Biochemist: The target is a bacterial DUF1850 domain-containing protein.

Target sequence: MERLFIEVRRMRAVLCRYMMYMLIAASLLHTSCSSAETIEISNQITKEAYLSHIVKAGDILSFEWEHSFEHVLWKEFYRVTDEHTFKLFTIAVQGFGAGIPAEMDCTYRYEDGFIYMENIEGSVFKEFNWIHSQTQLKQITLNDTVLIWGTELPQRAKIRLALQRSTSWLQKIP

Starting minibinder: MNLEIEITLEPLDEDTVKVTLRFYDVDEDPEWVENEFIVDPATKSNIGLAILYLLVFAFNGDGPELLQ

Folding the sequences together gives this model.
Amino acid sequence: MERLFIEVRRMRAVLCRYMMYMLIAASLLHTSCSSAETIEISNQITKEAYLSHIVKAGDILSFEWEHSFEHVLWKEFYRVTDEHTFKLFTIAVQGFGAGIPAEMDCTYRYEDGFIYMENIEGSVFKEFNWIHSQTQLKQITLNDTVLIWGTELPQRAKIRLALQRSTSWLQKIP
Amino acid sequence: MNLEIEITLEPLDEDTVKVTLRFYDVDEDPEWVENEFIVDPATKSNIGLAILYLLVFAFNGDGPELLQ
Repeated sequence: MERLFIEVRRMRAVLCRYMMYMLIAASLLHTSCSSAETIEISNQITKEAYLSHIVKAGDILSFEWEHSFEHVLWKEFYRVTDEHTFKLFTIAVQGFGAGIPAEMDCTYRYEDGFIYMENIEGSVFKEFNWIHSQTQLKQITLNDTVLIWGTELPQRAKIRLALQRSTSWLQKIP
Repeated sequence: MNLEIEITLEPLDEDTVKVTLRFYDVDEDPEWVENEFIVDPATKSNIGLAILYLLVFAFNGDGPELLQ
């Protein structure tokens, strides 16, 4: 009787430690799994997905736009955050700077015919919505690599670009 | 393209403003396209940049021309 109780107590302690390790491991896996995100580009009305691409916090999304008559380029640079948002941090405009606000809280840099407005803060976006122009949106990039060309999206479509979250890790929690 | 546009500024607290831009093409589809974002801190320059970016999504590459 006493030897059986002592053995059961030792087994309980071992099981408690394994349960605690399993809970810690599950917590770590859950945290790791819940951080998986994708950029989805879709039709806002029909919900048709045009592109889905894995992203992580710190990735840089950019848009390149062209003026319809003057063909002056405009670029916007957003950082993917760990809060499921996009944070604007840099704008670049090609040309002479006539349309640039003089009183912006940013740093100005001139390079290769572009005026860069860097270190921009305070603007956080959940998603982007526009009516597509194949001639005016040239490209969307991720980390300086073309994610999609403007010509690959439907002309006049109402397009949504947003983050999607994947949670496929934790399938069984009884 | 014939756009109807609505811009709204909605104070959330002392240092935070929600900016919303809604637009639609009058000739094509009357359903609004809407963008919103949070400006924090809501300084004059941050609000100005906010409106500028919304204009890019409304006017595509012609949006920056609206800066004087």

Structural biologist: However plausible, the structures and binding effects here are computed, not measured.

Biochemist: Binder loop residue D40 shares a backbone hydrogen bond with target G122. Is D40->K worth synthesizing for tighter binding?

Structural biologist: Probably not; predicted binding is about unchanged. Lysine keeps that main-chain bond, which may explain why reversing the charge matters little.

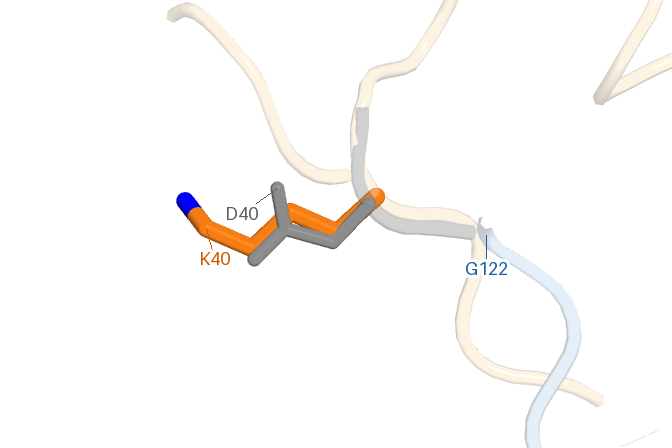
D40->K near target G122, with the old side chain gray, the new one orange and target residues blue. The close-ups each come from a single predicted structure, whose polar contacts are dashed; only those that persist from model to model count as bonds in the text.

Biochemist: L49, in the binder's first helix, rests against target M104 and I120. Is the binder worse after L49->T?

Structural biologist: No, it is predicted to bind about the same. The smaller threonine only grazes M104, suggesting that leucine's contacts contribute little.

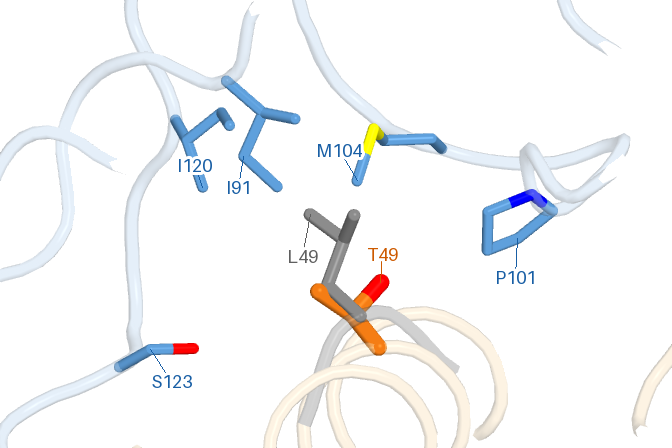
L49->T with target M104 and I120.

Biochemist: Binder loop residue N60 touches target W65 and Q136 and hydrogen-bonds to I131's backbone. How does N60->Q alter the interaction?

Structural biologist: The predicted interaction is diminished. The variant cannot be placed reliably, but an extra methylene might push the amide out of hydrogen-bonding position.

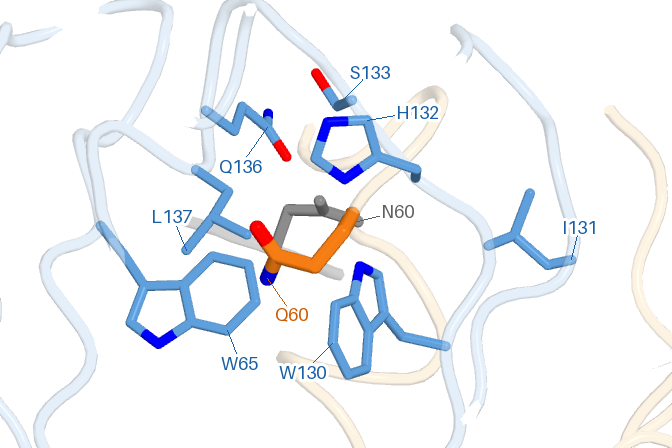
N60->Q with target W65, I131 and Q136.

Biochemist: P41, in a binder loop, just brushes target G122. Would P41->M tighten or loosen the grip?

Structural biologist: Neither, by prediction. Methionine finds no consistent partner, so its hydrophobic side chain probably goes unused.

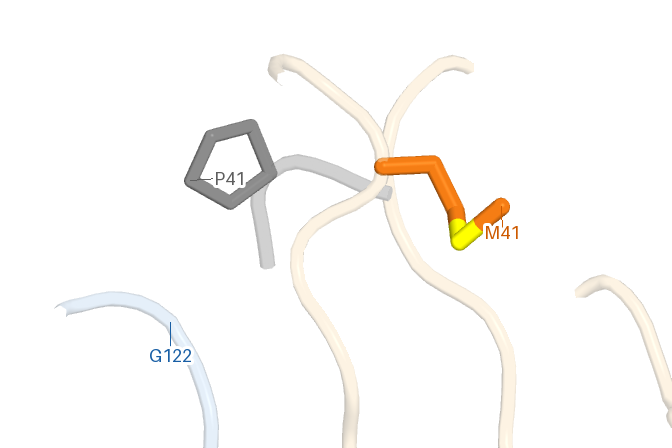
P41->M near target G122.

Biochemist: Back to binder D40 and its backbone bond with target G122. Is D40->V worth making?

Structural biologist: No, it is expected to bind worse, and its placement is uncertain. Since lysine is tolerated, I suspect that valine's beta branching distorts the loop, and that losing the negative charge is incidental.

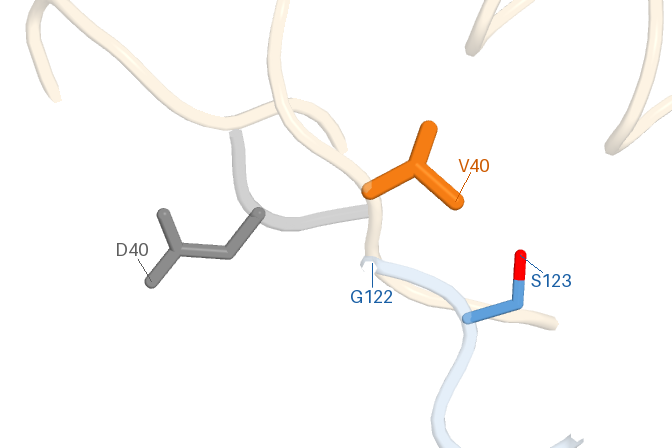
D40->V laid onto the baseline pose, near target G122 and S123.

Biochemist: V56, in the binder's first helix, lies against target W65 and W74. Does V56->S bind worse than the baseline?

Structural biologist: Yes, predicted binding is weaker. No dependable arrangement emerges, though small, polar serine would plausibly cover those tryptophan rings poorly.

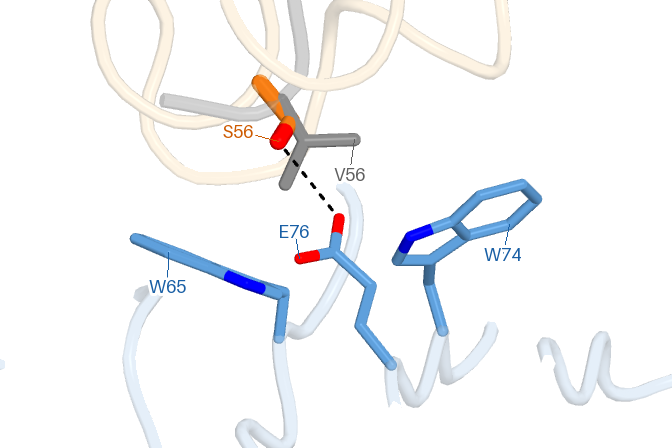
V56->S with target W65, W74 and E76.

Biochemist: Next door, binder F57 nestles among target F63, W65, F128 and W130. What does F57->R do to the interaction?

Structural biologist: It greatly diminishes the computed interaction. The new contacts are uncertain, but burying a charge in this aromatic pocket is probably costly.

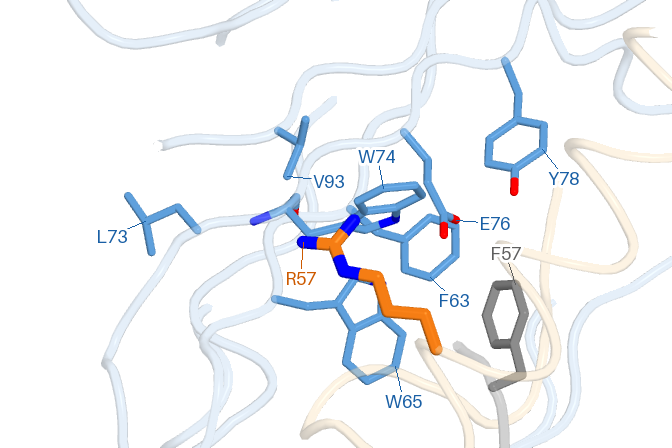
F57->R laid onto the baseline pose, near target F63, W65 and W74.

Biochemist: F37, on the binder's third strand, contacts target S123 and F125. Would F37->A tighten or loosen the grip?

Structural biologist: Tighten it greatly, by prediction, making this the baseline. Alanine still touches F125, which binder L54 now reaches too, while binder N60 gains contact with target S133 and a backbone hydrogen bond to Q136. Removing the bulky ring may let the binder settle closer.

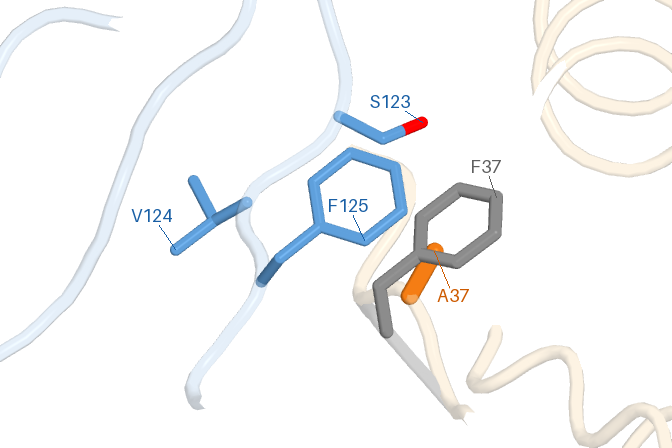
F37->A with target S123, V124 and F125.

Biochemist: In this baseline, binder loop residue G61 lightly touches target W65 and H67. Is G61->S worth synthesizing?

Structural biologist: No, predicted binding is far worse. Serine skims target E66, H67 and Q136. Binder N60 loses its backbone bond to Q136, and binder D62 loses its contact with H67 and its bond to target S68's backbone. The loop may need a shape that glycine adopts more easily.

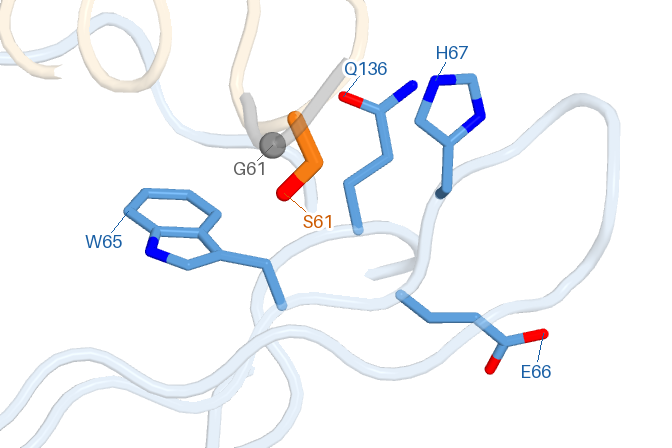
G61->S with target W65, E66, H67 and Q136.

Biochemist: E36, on the binder's third strand, lies against target K126 and forms a salt bridge with it. Is the binder worse after E36->L?

Structural biologist: Yes, far worse in the prediction, with no trustworthy binding geometry. Leucine cannot pair with lysine's positive charge, which likely explains the loss.

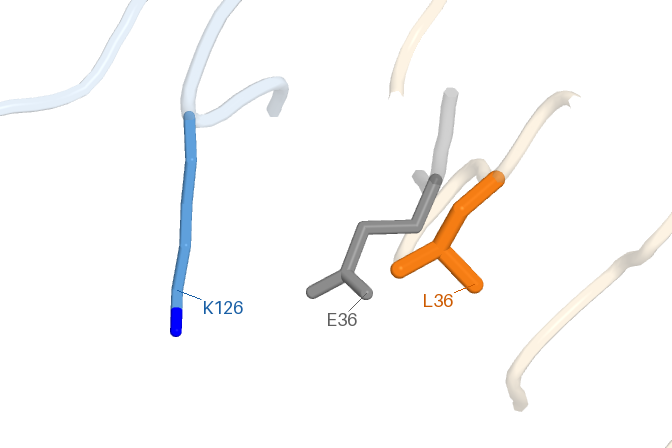
E36->L beside target K126.

Biochemist: Y53, in the binder's first helix, meets target L88 and I91. How does Y53->I alter the interaction?

Structural biologist: The modelled interaction is enhanced, so I53 joins A37 in the baseline. Isoleucine contacts target E76, L88 and F125, while binder L49 gains target L88 and I120. A compact aliphatic side chain may fit this largely hydrophobic patch better.

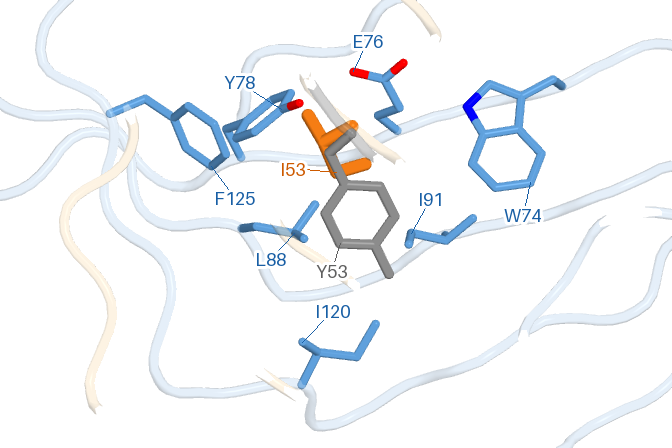
Y53->I with target E76, L88, I91 and F125.

Biochemist: Binder L49 now touches target L88, M104 and I120. Would L49->T tighten or loosen the grip in this setting?

Structural biologist: Neither is predicted. Threonine only brushes those three and target I91, again suggesting that close packing here is dispensable.

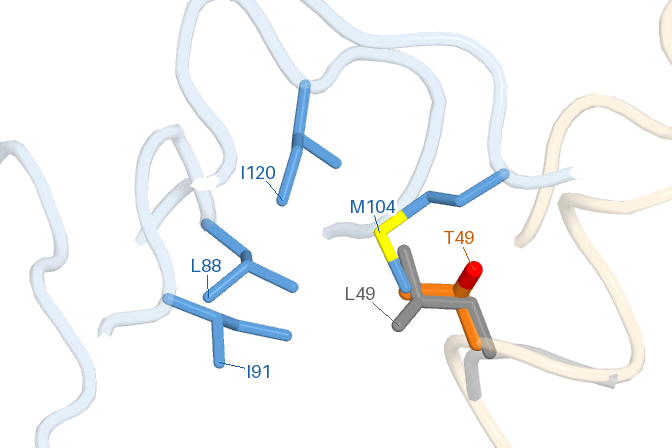
L49->T with target L88, I91, M104 and I120.

Biochemist: P64, in the binder's second helix, sits against target W74 and G99. Is P64->N worth making for a tighter hold?

Structural biologist: Probably not; computed binding looks unchanged. Asparagine makes glancing contact with target H67 and W74, so proline's packing seems to add little.

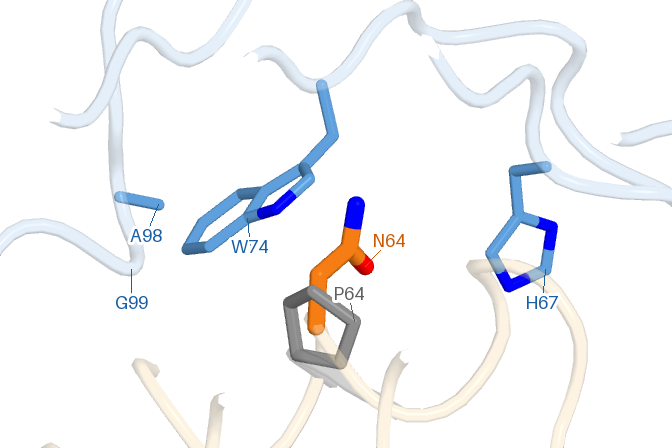
P64->N with target H67, W74 and G99.

Biochemist: Binder V56 still contacts target W65 and W74. Is V56->Q worse than the baseline?

Structural biologist: No, it is expected to bind similarly. Glutamine retains the W74 contact. Its methylenes may supply surface that serine lacks, although the baseline differs between those two variants.

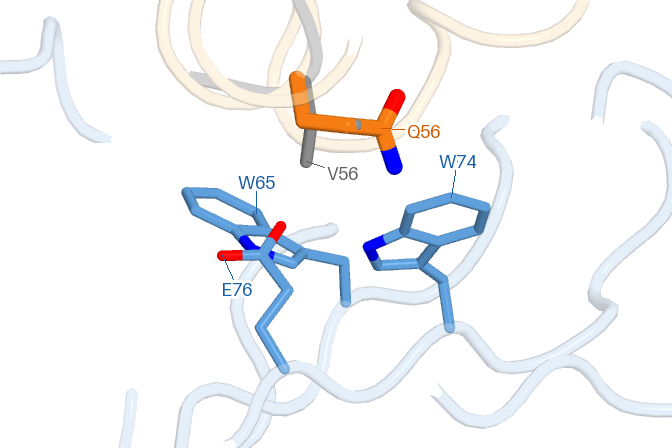
V56->Q with target W65, W74 and E76.

Biochemist: Binder F57 remains among target F63, W65, F128 and W130. How does F57->W change the interaction?

Structural biologist: It enhances the predicted interaction and enters the baseline. Tryptophan keeps all four aromatic partners and adds hydrogen bonds to target E76 and Y78. Its indole probably helps by filling the pocket while offering an NH to those polar groups.

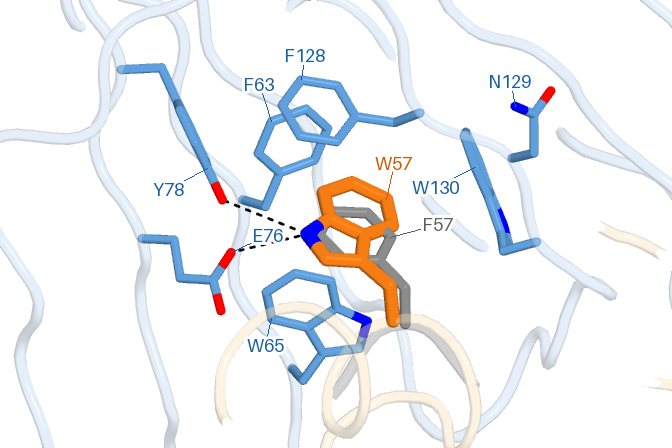
F57->W with target F63, W65, E76, Y78, F128 and W130.

Biochemist: Binder loop residue E28 forms a salt bridge with target R156. Would E28->D tighten or loosen the grip?

Structural biologist: Likely neither, according to the prediction, so E28 stays. Aspartate keeps the bridge, apparently despite its shorter reach.

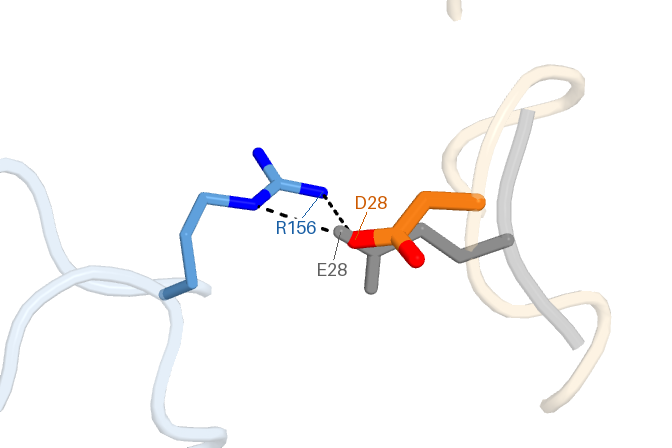
E28->D beside target R156.

Biochemist: Which variant ranks best overall?

Structural biologist: The one combining F37->A, Y53->I and F57->W. It is predicted to bind far better than the start, with a confidently modelled interface.

Its sequence: MNLEIEITLEPLDEDTVKVTLRFYDVDEDPEWVENEAIVDPATKSNIGLAILILLVWAFNGDGPELLQ

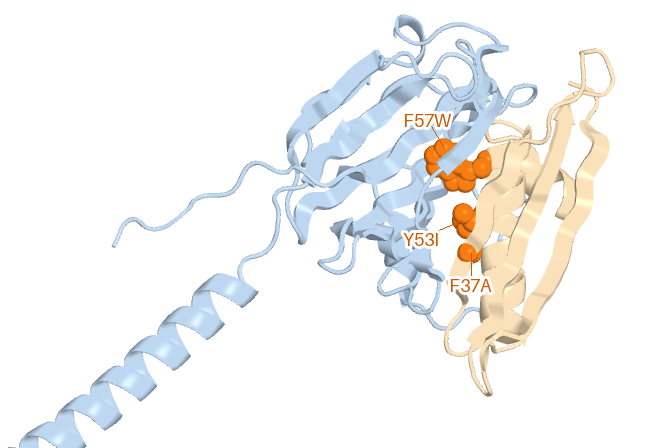
The final complex, with the target pale blue, the binder pale orange and the side chains from F37->A, Y53->I and F57->W as orange spheres.

Biochemist: What does this target want from a binder?

Structural biologist: The predictions favor a helix that fills the target's aromatic pocket with tryptophan at binder position 57, supported by a compact hydrophobic residue at 53 and enough side chain at 56 to cover target W74. Along the binder's third strand, which hydrogen-bonds to target V124 and N129, they favor small alanine at 37 and glutamate at 36, opposite target K126. In the loop after the helix, they favor keeping N60 and G61.

Binder positions 28, 41, 49 and 64 tolerate the mutations tried, and 40 accepts lysine. The predictions argue against arginine at 57, a bulky ring at 37, losing the acid at 36, valine at 40, a longer amide at 60, and serine at 56 or 61.